# Fitting a nanobody to a LuxR-type helix-turn-helix domain

A binder at this site had to pair with an exposed loop backbone while accommodating the aromatic, aliphatic and charged side chains on the helices around it. The target was an HTH LuxR-type domain-containing protein from the Terrabacteria group. All structures and binding effects described here were inferred by computation, not observed in experiments.

Target sequence: MGRSLSQREIEILRHVALGETSKEIAIALGIGERTVNWHIGKAFHKLGAGSRAEAVALAMEQGIVRRPHDSRTEP

Starting nanobody: EVQLVESGGGLVQPGGSLRLSCAASGFTFSNHFMSWVRQAPGKGLEWVSYIIDNGAYTNYADSVKGRFTISRDNSKNTLYLQMNSLRAEDTASYYCARPSGGELGADVWGQGTLVTVSS

Predicted complex (target, then binder):
């Protein structure tokens, strides 16, 4: 299995799971798009993903991120 | 139906360069991340490089970093590996692969292309 994801990589994966582009993520996080692409690509590689859809699926299966609209836990 | 076909291998002197190509067919290439993996004679598989679908992230094994460059042309369904400053230890069969489920995990592999670095 891949190495542990960093907190930044996990944060970015949450945005990817929402369907956001690297540009949208860069704006949301206040960082450069190139920096986002580096984190996202590192996360994808650590997960062993072959596509964006697979990366999100693997992250959800491993409990790293939750589905965007299935976070129905009590506040 | 899904195929990856490598080309561009051959005999080269130390310090030389080669560019490998991998022609993809039977799937939507632009939706898939890609890898190069190599196998030196008598040894196991070694991951070489990884590129995501749009080409915006690449990564390399430490042994090749600074010398090899992975790239892709999605309009031609082709993956590339530019190999510069070749060394004897780069001698291997080079495979392009469609990764799935792990660093060396892949669901599609090419037949490989042999690179021999020798005086």
């Amino acid at each position: 299995m891949g190495r542990s994801l960093s907190q930044r990589e996990i944060e970015i994966l949450r945005h990817v799971a929402l369907g956001e582009t690297s540009k949208e993520i860069a704006i949301a996080l206040g960082i450069g798009e190139r920096t986002v692409n580096w984190h996202i690509g590192k996360a994808f590689h650590k997960l062993g993903a072959g596509s964006r859809a697979e990366a999100v699926a693997l992250a959800m299966e491993q409990g790293i991120v939750r589905r965007p609209h299935d976070s129905r836990t009590e506040p | 139906e899904v195929q990856l076909v490598e080309s561009g291998g051959g005999l080269v002197q130390p310090g030389g360069s080669l560019r490998l190509s991998c022609a993809a067919s039977g799937f939507t290439f632009s939706n898939h991340f890609m890898s190069w993996v190599r196998q030196a004679p008598g040894k196991g598989l070694e991951w070489v490089s990884y590129i995501i679908d749009n080409g915006a992230y690449t990564n390399y094994a430490d042994s090749v970093k600074g010398r090899f460059t992975i790239s892709r042309d999605n309009s031609k369904n082709t993956l590339y590996l530019q190999m510069n400053s070749l060394r004897a230890e780069d001698t291997a069969s080079y495979y392009c692969a469609r990764p799935s489920g792990g660093e060396l995990g892949a669901d599609v592999w090419g037949q490989g292309t042999l690179v021999t670095v020798s005086s």

Numbering runs sequentially along each chain, without an antibody scheme. The target's loop spanned Gly48 to Ser51. Every substitution was made in the nanobody, and each round was built on and compared with the current lead, initially the starting design.

## Round 1: F33E + S100A

Phe33 in CDR1 lay against target Phe44 and Ala49 through Arg52, with a backbone hydrogen bond to Gly50. Ser100 in CDR3 hydrogen-bonded to target Glu54. The variant was predicted to bind far more weakly and had no reliable pose. Putting a charge in place of a packed ring and removing a bonding hydroxyl could each have contributed.

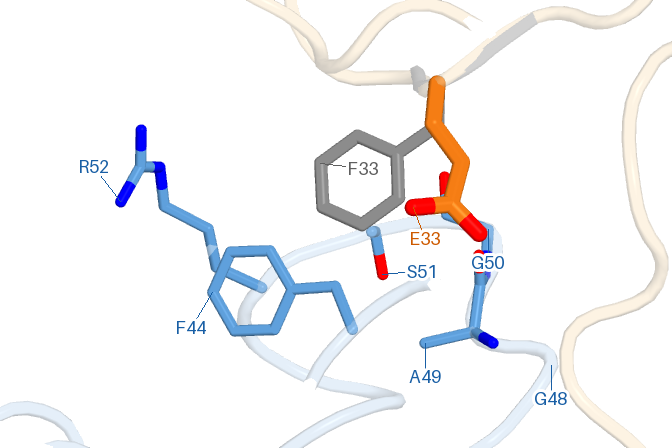
F33E overlaid on the earlier pose near target Phe44 and Gly48 through Arg52, with the old side chain gray, the new one orange and target residues blue. These views use one predicted model apiece and draw its polar contacts as dashes; the text goes by what most predictions agree on, which may be fewer bonds.

## Round 2: F33I + D53K

This pair changed Phe33, on the target's loop, and Asp53 in CDR2, which formed a salt bridge with target Arg52. A large predicted loss followed, and the complex could not be modelled with confidence. Lysine probably repelled the arginine, while isoleucine lacked phenylalanine's broad face.

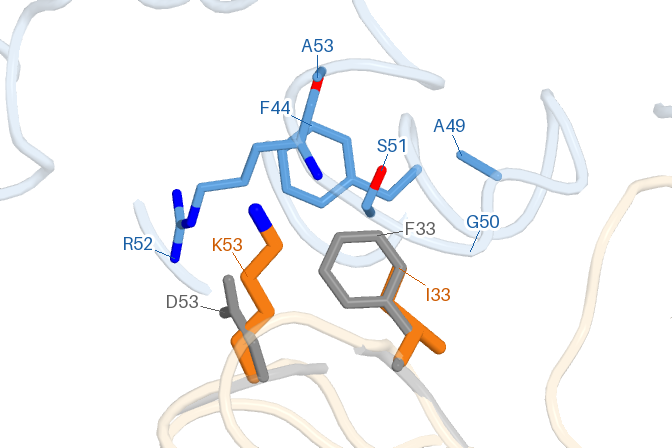
F33I + D53K overlaid on the earlier pose near target Phe44, Gly50 and Arg52.

## Round 3: H32N + D53N

His32 in CDR1 only grazed target Gly50, whereas Asp53 paired with target Arg52. The modelled interaction got much weaker, leaving the docking uncertain. Asparagine resembles aspartate in shape but has no charge, so the missing salt bridge was a plausible cause, though H32N could have shared the blame.

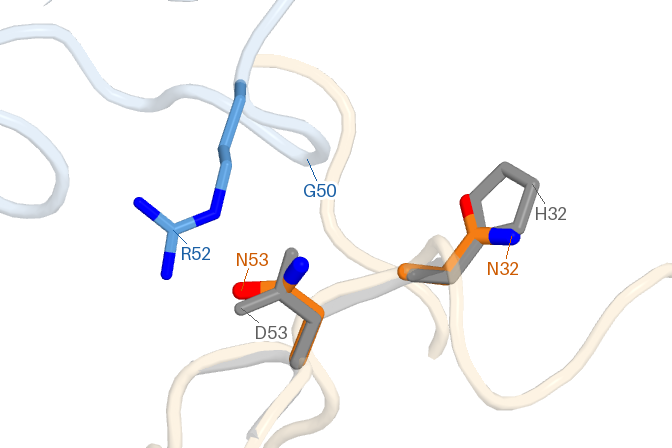
H32N + D53N overlaid on the earlier pose beside target Gly50 and Arg52.

## Round 4: F33Y + G101S

Phe33 covered target Phe44 and the loop, and Gly101 in CDR3 made a backbone hydrogen bond to target Gly48. Although the additions were small, the variant was predicted to bind far worse. No dependable pose emerged. There may have been no room for a hydroxyl on the ring, or for any side chain at position 101.

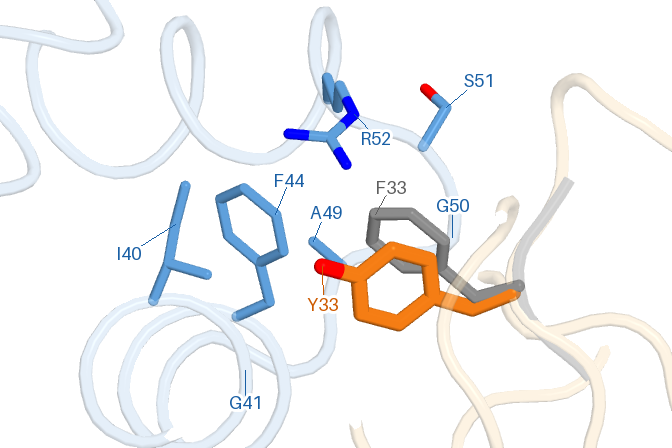
F33Y overlaid on the earlier pose near target Gly41, Phe44 and Arg52.

## Round 5: F33Y + D53Y + A56Y

Tyrosines replaced Phe33 on the target's loop, Asp53 opposite target Arg52, and CDR2's Ala56, which touched target Asn37. The result was a large predicted loss, with no trustworthy placement of the nanobody. The variant gave up the salt bridge and may also have crowded the interface.

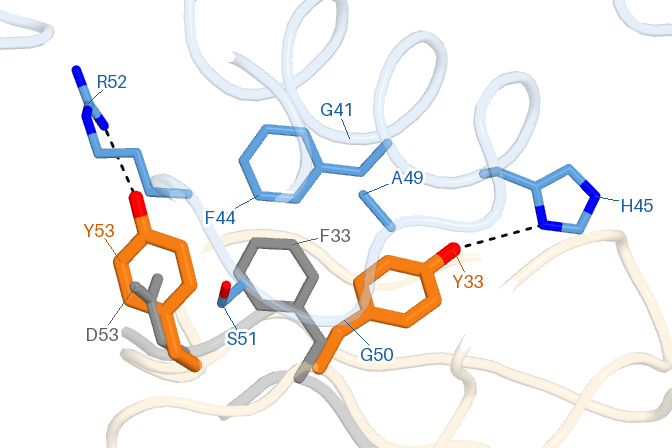
F33Y + D53Y near target Phe44, His45 and Arg52.

## Round 6: H32Y + G102W

His32 made marginal contact with target Gly50, and Gly102 in CDR3 hydrogen-bonded through its backbone to target Gly48. This variant was predicted to bind more tightly and became the current lead.

Tyr32 rested on target Ser51, while Trp102 spread over target Glu54, Ala57 and Leu58. Covering this partly hydrophobic helix face probably outweighed giving up glycine's hydrogen bond, although the two substitutions were not tested separately.

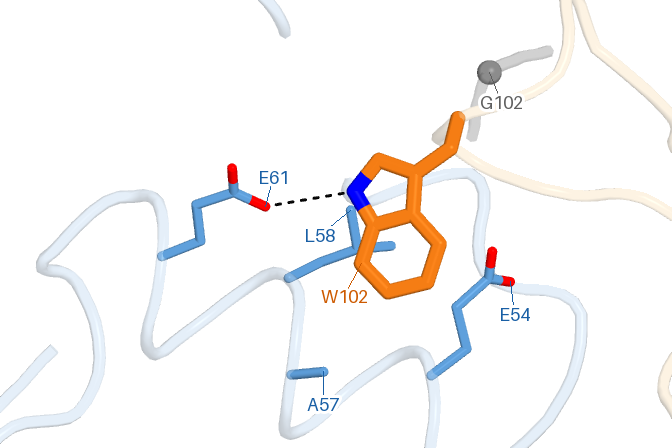
G102W beside target Glu54, Ala57, Leu58 and Glu61, with the earlier binder overlaid on the new pose.

## Round 7: N31I + Y57F

Asn31 in CDR1 brushed target Gly50 and Ser51, and Tyr57 in CDR2 lay on target Trp38, Gly41 and Lys42. The modelled interaction got weaker, so the pair was dropped. Both new residues kept the same partners, but the nanobody's Tyr32 lost its packing on target Ser51. That may have mattered, though the substituted residues' own contacts offered no explanation.

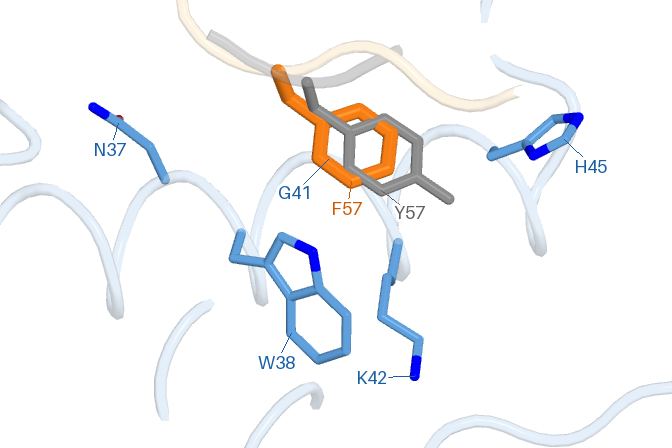
Y57F beside target Trp38, Gly41 and Lys42.

## Round 8: Y32A + Y57M

Two rings were replaced: Tyr32 on target Ser51, and Tyr57 on target Trp38, Gly41 and Lys42. Predicted binding was far worse, and the model gave no credible pose. Alanine probably fell short of the loop, and flexible methionine may have covered the helix less well than a flat ring.

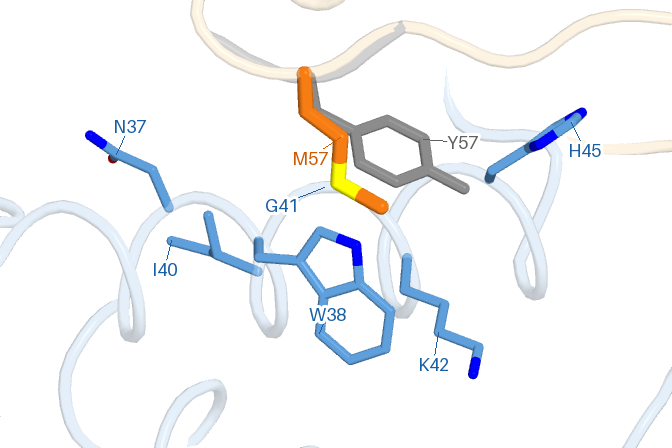
Y57M overlaid on the earlier pose near target Trp38, Gly41 and Lys42.

## Round 9: F33V + G101Q

Phe33 sat against target Phe44 and the loop, while the backbone of Gly101 now bonded to both target Gly48 and Glu54. The pair brought a large predicted loss and an unresolved binding mode. Valine probably left a gap, and glutamine may have obstructed the close approach of the backbones.

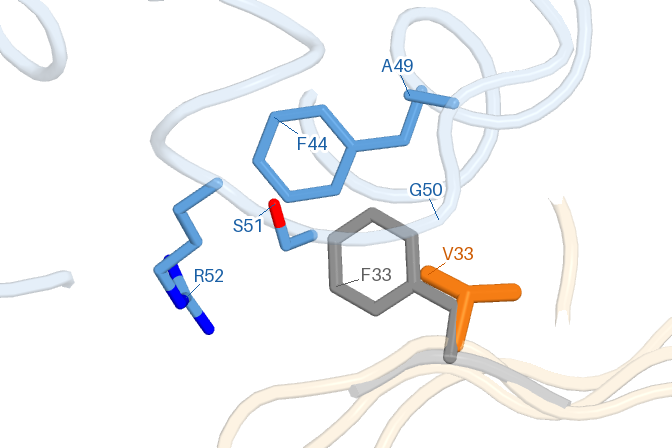
F33V overlaid on the earlier pose near target Phe44 and Ala49 through Arg52.

## Round 10: Y57F + W102F + E103R

Tyr57 contacted target Trp38, Gly41 and Lys42, and Trp102 covered target Glu54, Ala57 and Leu58. Glu103 in CDR3 had no lasting partner. The modelled interaction got stronger, and all three substitutions were carried forward.

Both phenylalanines kept their predecessors' partners, and Arg103 made no stable contact. The nanobody's Asp53 stopped packing against target Arg52 but kept the salt bridge. These contacts did not explain the gain. The smaller ring at 102 may have fitted better, or arginine may have complemented target Glu54 and Glu61 from a distance.

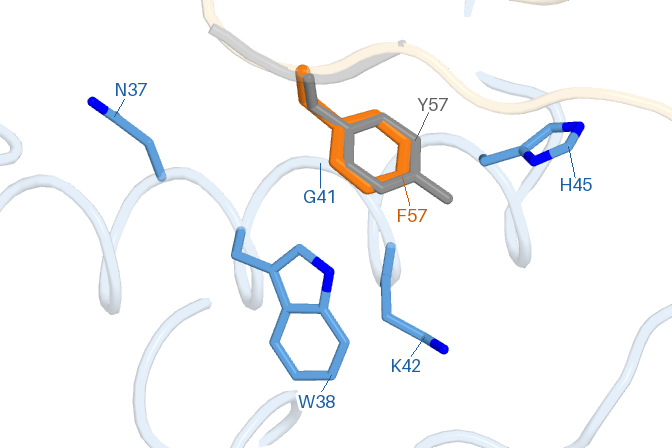
Y57F near target Asn37, Trp38, Gly41, Lys42 and His45.

## Round 11: Y32Q + I52L

Tyr32 leaned on target Ser51, and Ile52 in CDR2 lightly touched target Gly41, Phe44 and Arg52. The variant was predicted to bind more weakly and was set aside. Leu52 packed against target Gly41 and Phe44, but Gln32 only skimmed target Gly50 and Ser51. Losing the ring may have cost more than leucine supplied, or leucine's added contact may itself have been strained.

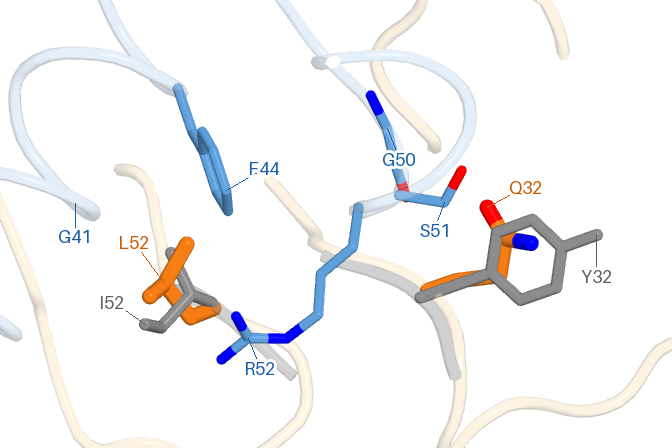
Y32Q + I52L near target Gly41, Phe44, Gly50, Ser51 and Arg52.

## Round 12: N54P + N59F

In CDR2, Asn54 scarcely reached target Arg52, while Asn59 both touched and hydrogen-bonded to target His45. The modelled interaction got far weaker, with no well-defined pose. Phenylalanine could not supply that side-chain hydrogen bond, and proline may have distorted the backbone next to the nanobody's Asp53.

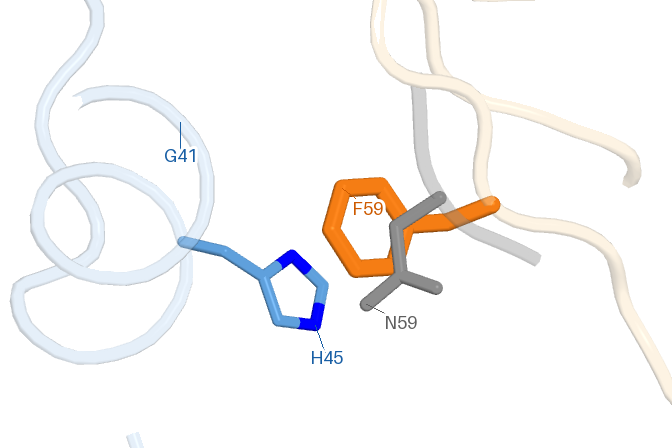
N59F near target Gly41 and His45.

## Round 13: Y50I + P99L

Tyr50 in CDR2 lay against target His45 and hydrogen-bonded to the backbone of target Phe44 and Ala49. Pro99 in CDR3 made a backbone hydrogen bond to target Gly50. The variant was predicted to bind far worse.

It docked differently, with Ile50 on target Ala57 and Leu99 on target Met60. Losing tyrosine's hydroxyl or proline's rigidity may have undone the original fit, and the new hydrophobic contacts did not appear to compensate.

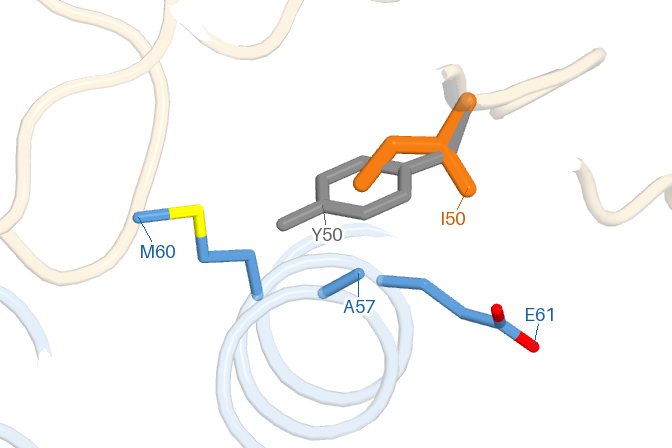
Y50I near target Ala57, Met60 and Glu61, with the earlier binder overlaid on the new pose.

## Round 14: Y50D + S100A

Tyr50 bonded to the target's backbone beside His45, and Ser100 bonded to target Glu54. Replacing both caused a large predicted loss, and no convincing complex was obtained. Aspartate is much shorter than tyrosine and, when charged, cannot donate a side-chain hydrogen bond. With alanine at 100, two polar anchors were probably gone.

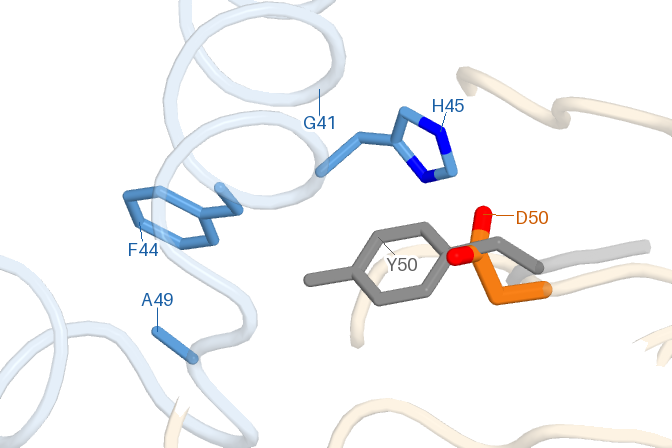
Y50D near target Gly41, Phe44, His45 and Ala49.

## Round 15: Y32N + G101M

Tyr32 contacted target Ser51, and Gly101 paired with the backbone of target Gly48. The variant was predicted to bind much more weakly, and its orientation was uncertain. As with serine and glutamine, a side chain at 101 may not have fitted, though the ring at 32 was also lost.

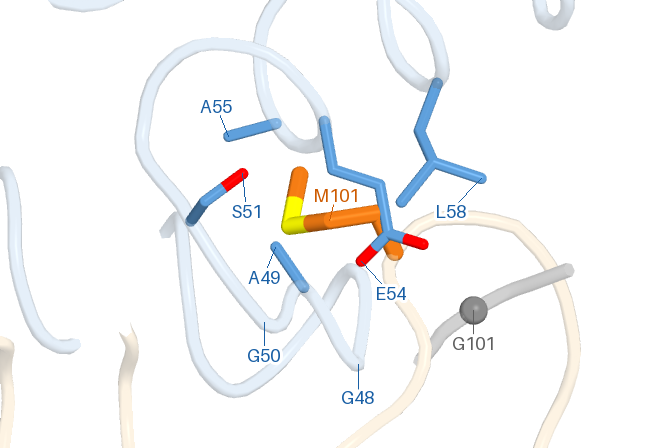
G101M overlaid on the earlier pose near target Gly48, Glu54 and Leu58.

## Round 16: N31I + L104N

Asn31 lay at the fringe of target Gly50 and Ser51, and Leu104 in CDR3 had no persistent target contact. The pair produced a predicted gain and became the current lead.

Ile31 remained peripheral and Asn104 found no regular partner, so the contacts did not account for the result. An effect on CDR3's shape was possible. N31I had also been in the weaker variant of round 7, so it could not be called beneficial by itself.

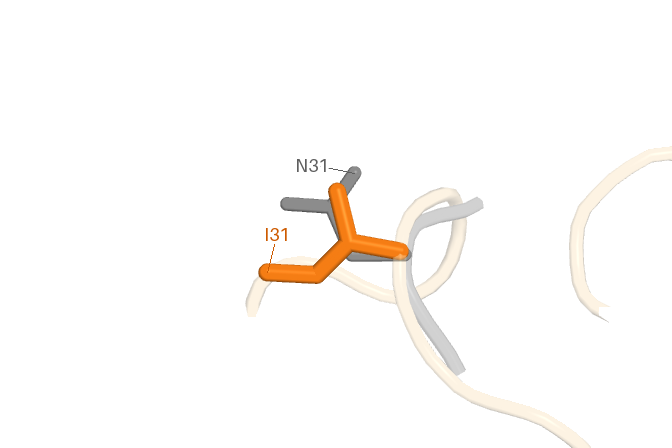
N31I, with no target residue close enough to be drawn.

## Round 17: D53E + G101T

Asp53 held the salt bridge to target Arg52, and Gly101 bonded through its backbone to target Gly48 and Glu54. The modelled interaction got much weaker, and no pose was reliable. Glutamate kept the charge but may have been too long, while branched threonine may have clashed where glycine had fitted.

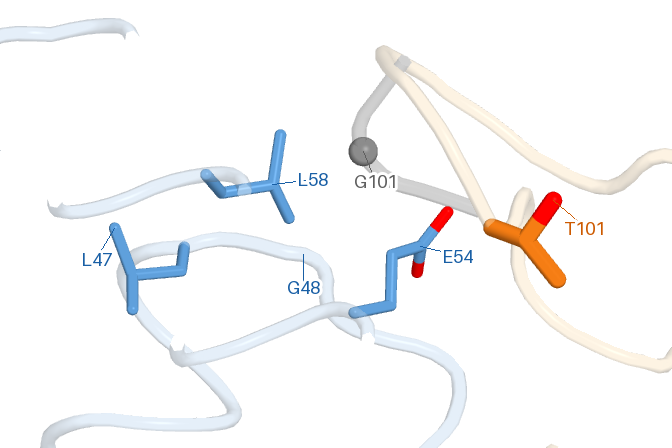
G101T overlaid on the earlier pose near target Leu47, Gly48, Glu54 and Leu58.

## The final design

The best design came from round 16 and carried N31I + H32Y + Y57F + G102F + E103R + L104N relative to the start. It was predicted to bind far better than the starting nanobody, with a confidently modelled interface.

Final nanobody: EVQLVESGGGLVQPGGSLRLSCAASGFTFSIYFMSWVRQAPGKGLEWVSYIIDNGAFTNYADSVKGRFTISRDNSKNTLYLQMNSLRAEDTASYYCARPSGFRNGADVWGQGTLVTVSS

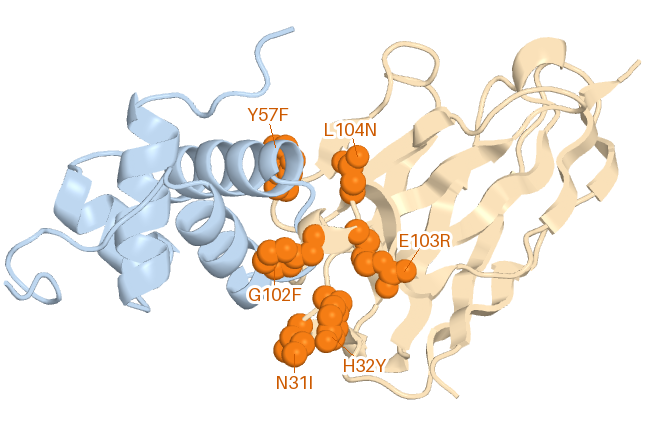
The final complex, with the target pale blue, the nanobody pale orange and the side chains that differ from the start as orange spheres.

## What this target wants from a binder

The predictions favored a close fit around the target's loop. The nanobody's Phe33 covered that loop and target Phe44, while the backbones of Phe33, Pro99 and Gly101 bonded to target Gly50 or Gly48. Polar anchors surrounded this center: Tyr50 to the target's backbone, Asp53 to target Arg52, Asn59 to target His45, and Ser100 to target Glu54.

At the edges, the predictions favored aromatic rings: Tyr32 on target Ser51, Phe57 on target Trp38, Gly41 and Lys42, and Phe102 on target Glu54, Ala57, Leu58 and Glu61. Framework Trp47 added packing on target His45, and the nanobody's Ala56 on target Asn37.

The models argued against replacing Phe33, adding a side chain at 101, altering the aspartate at 53, stripping the hydrogen-bonding groups at 50, 59 and 100, or removing the rings at 32 and 57. Because substitutions always came in combinations, these preferences remain inferences, best supported at 33, 53 and 101, where several different replacements each accompanied a large predicted loss.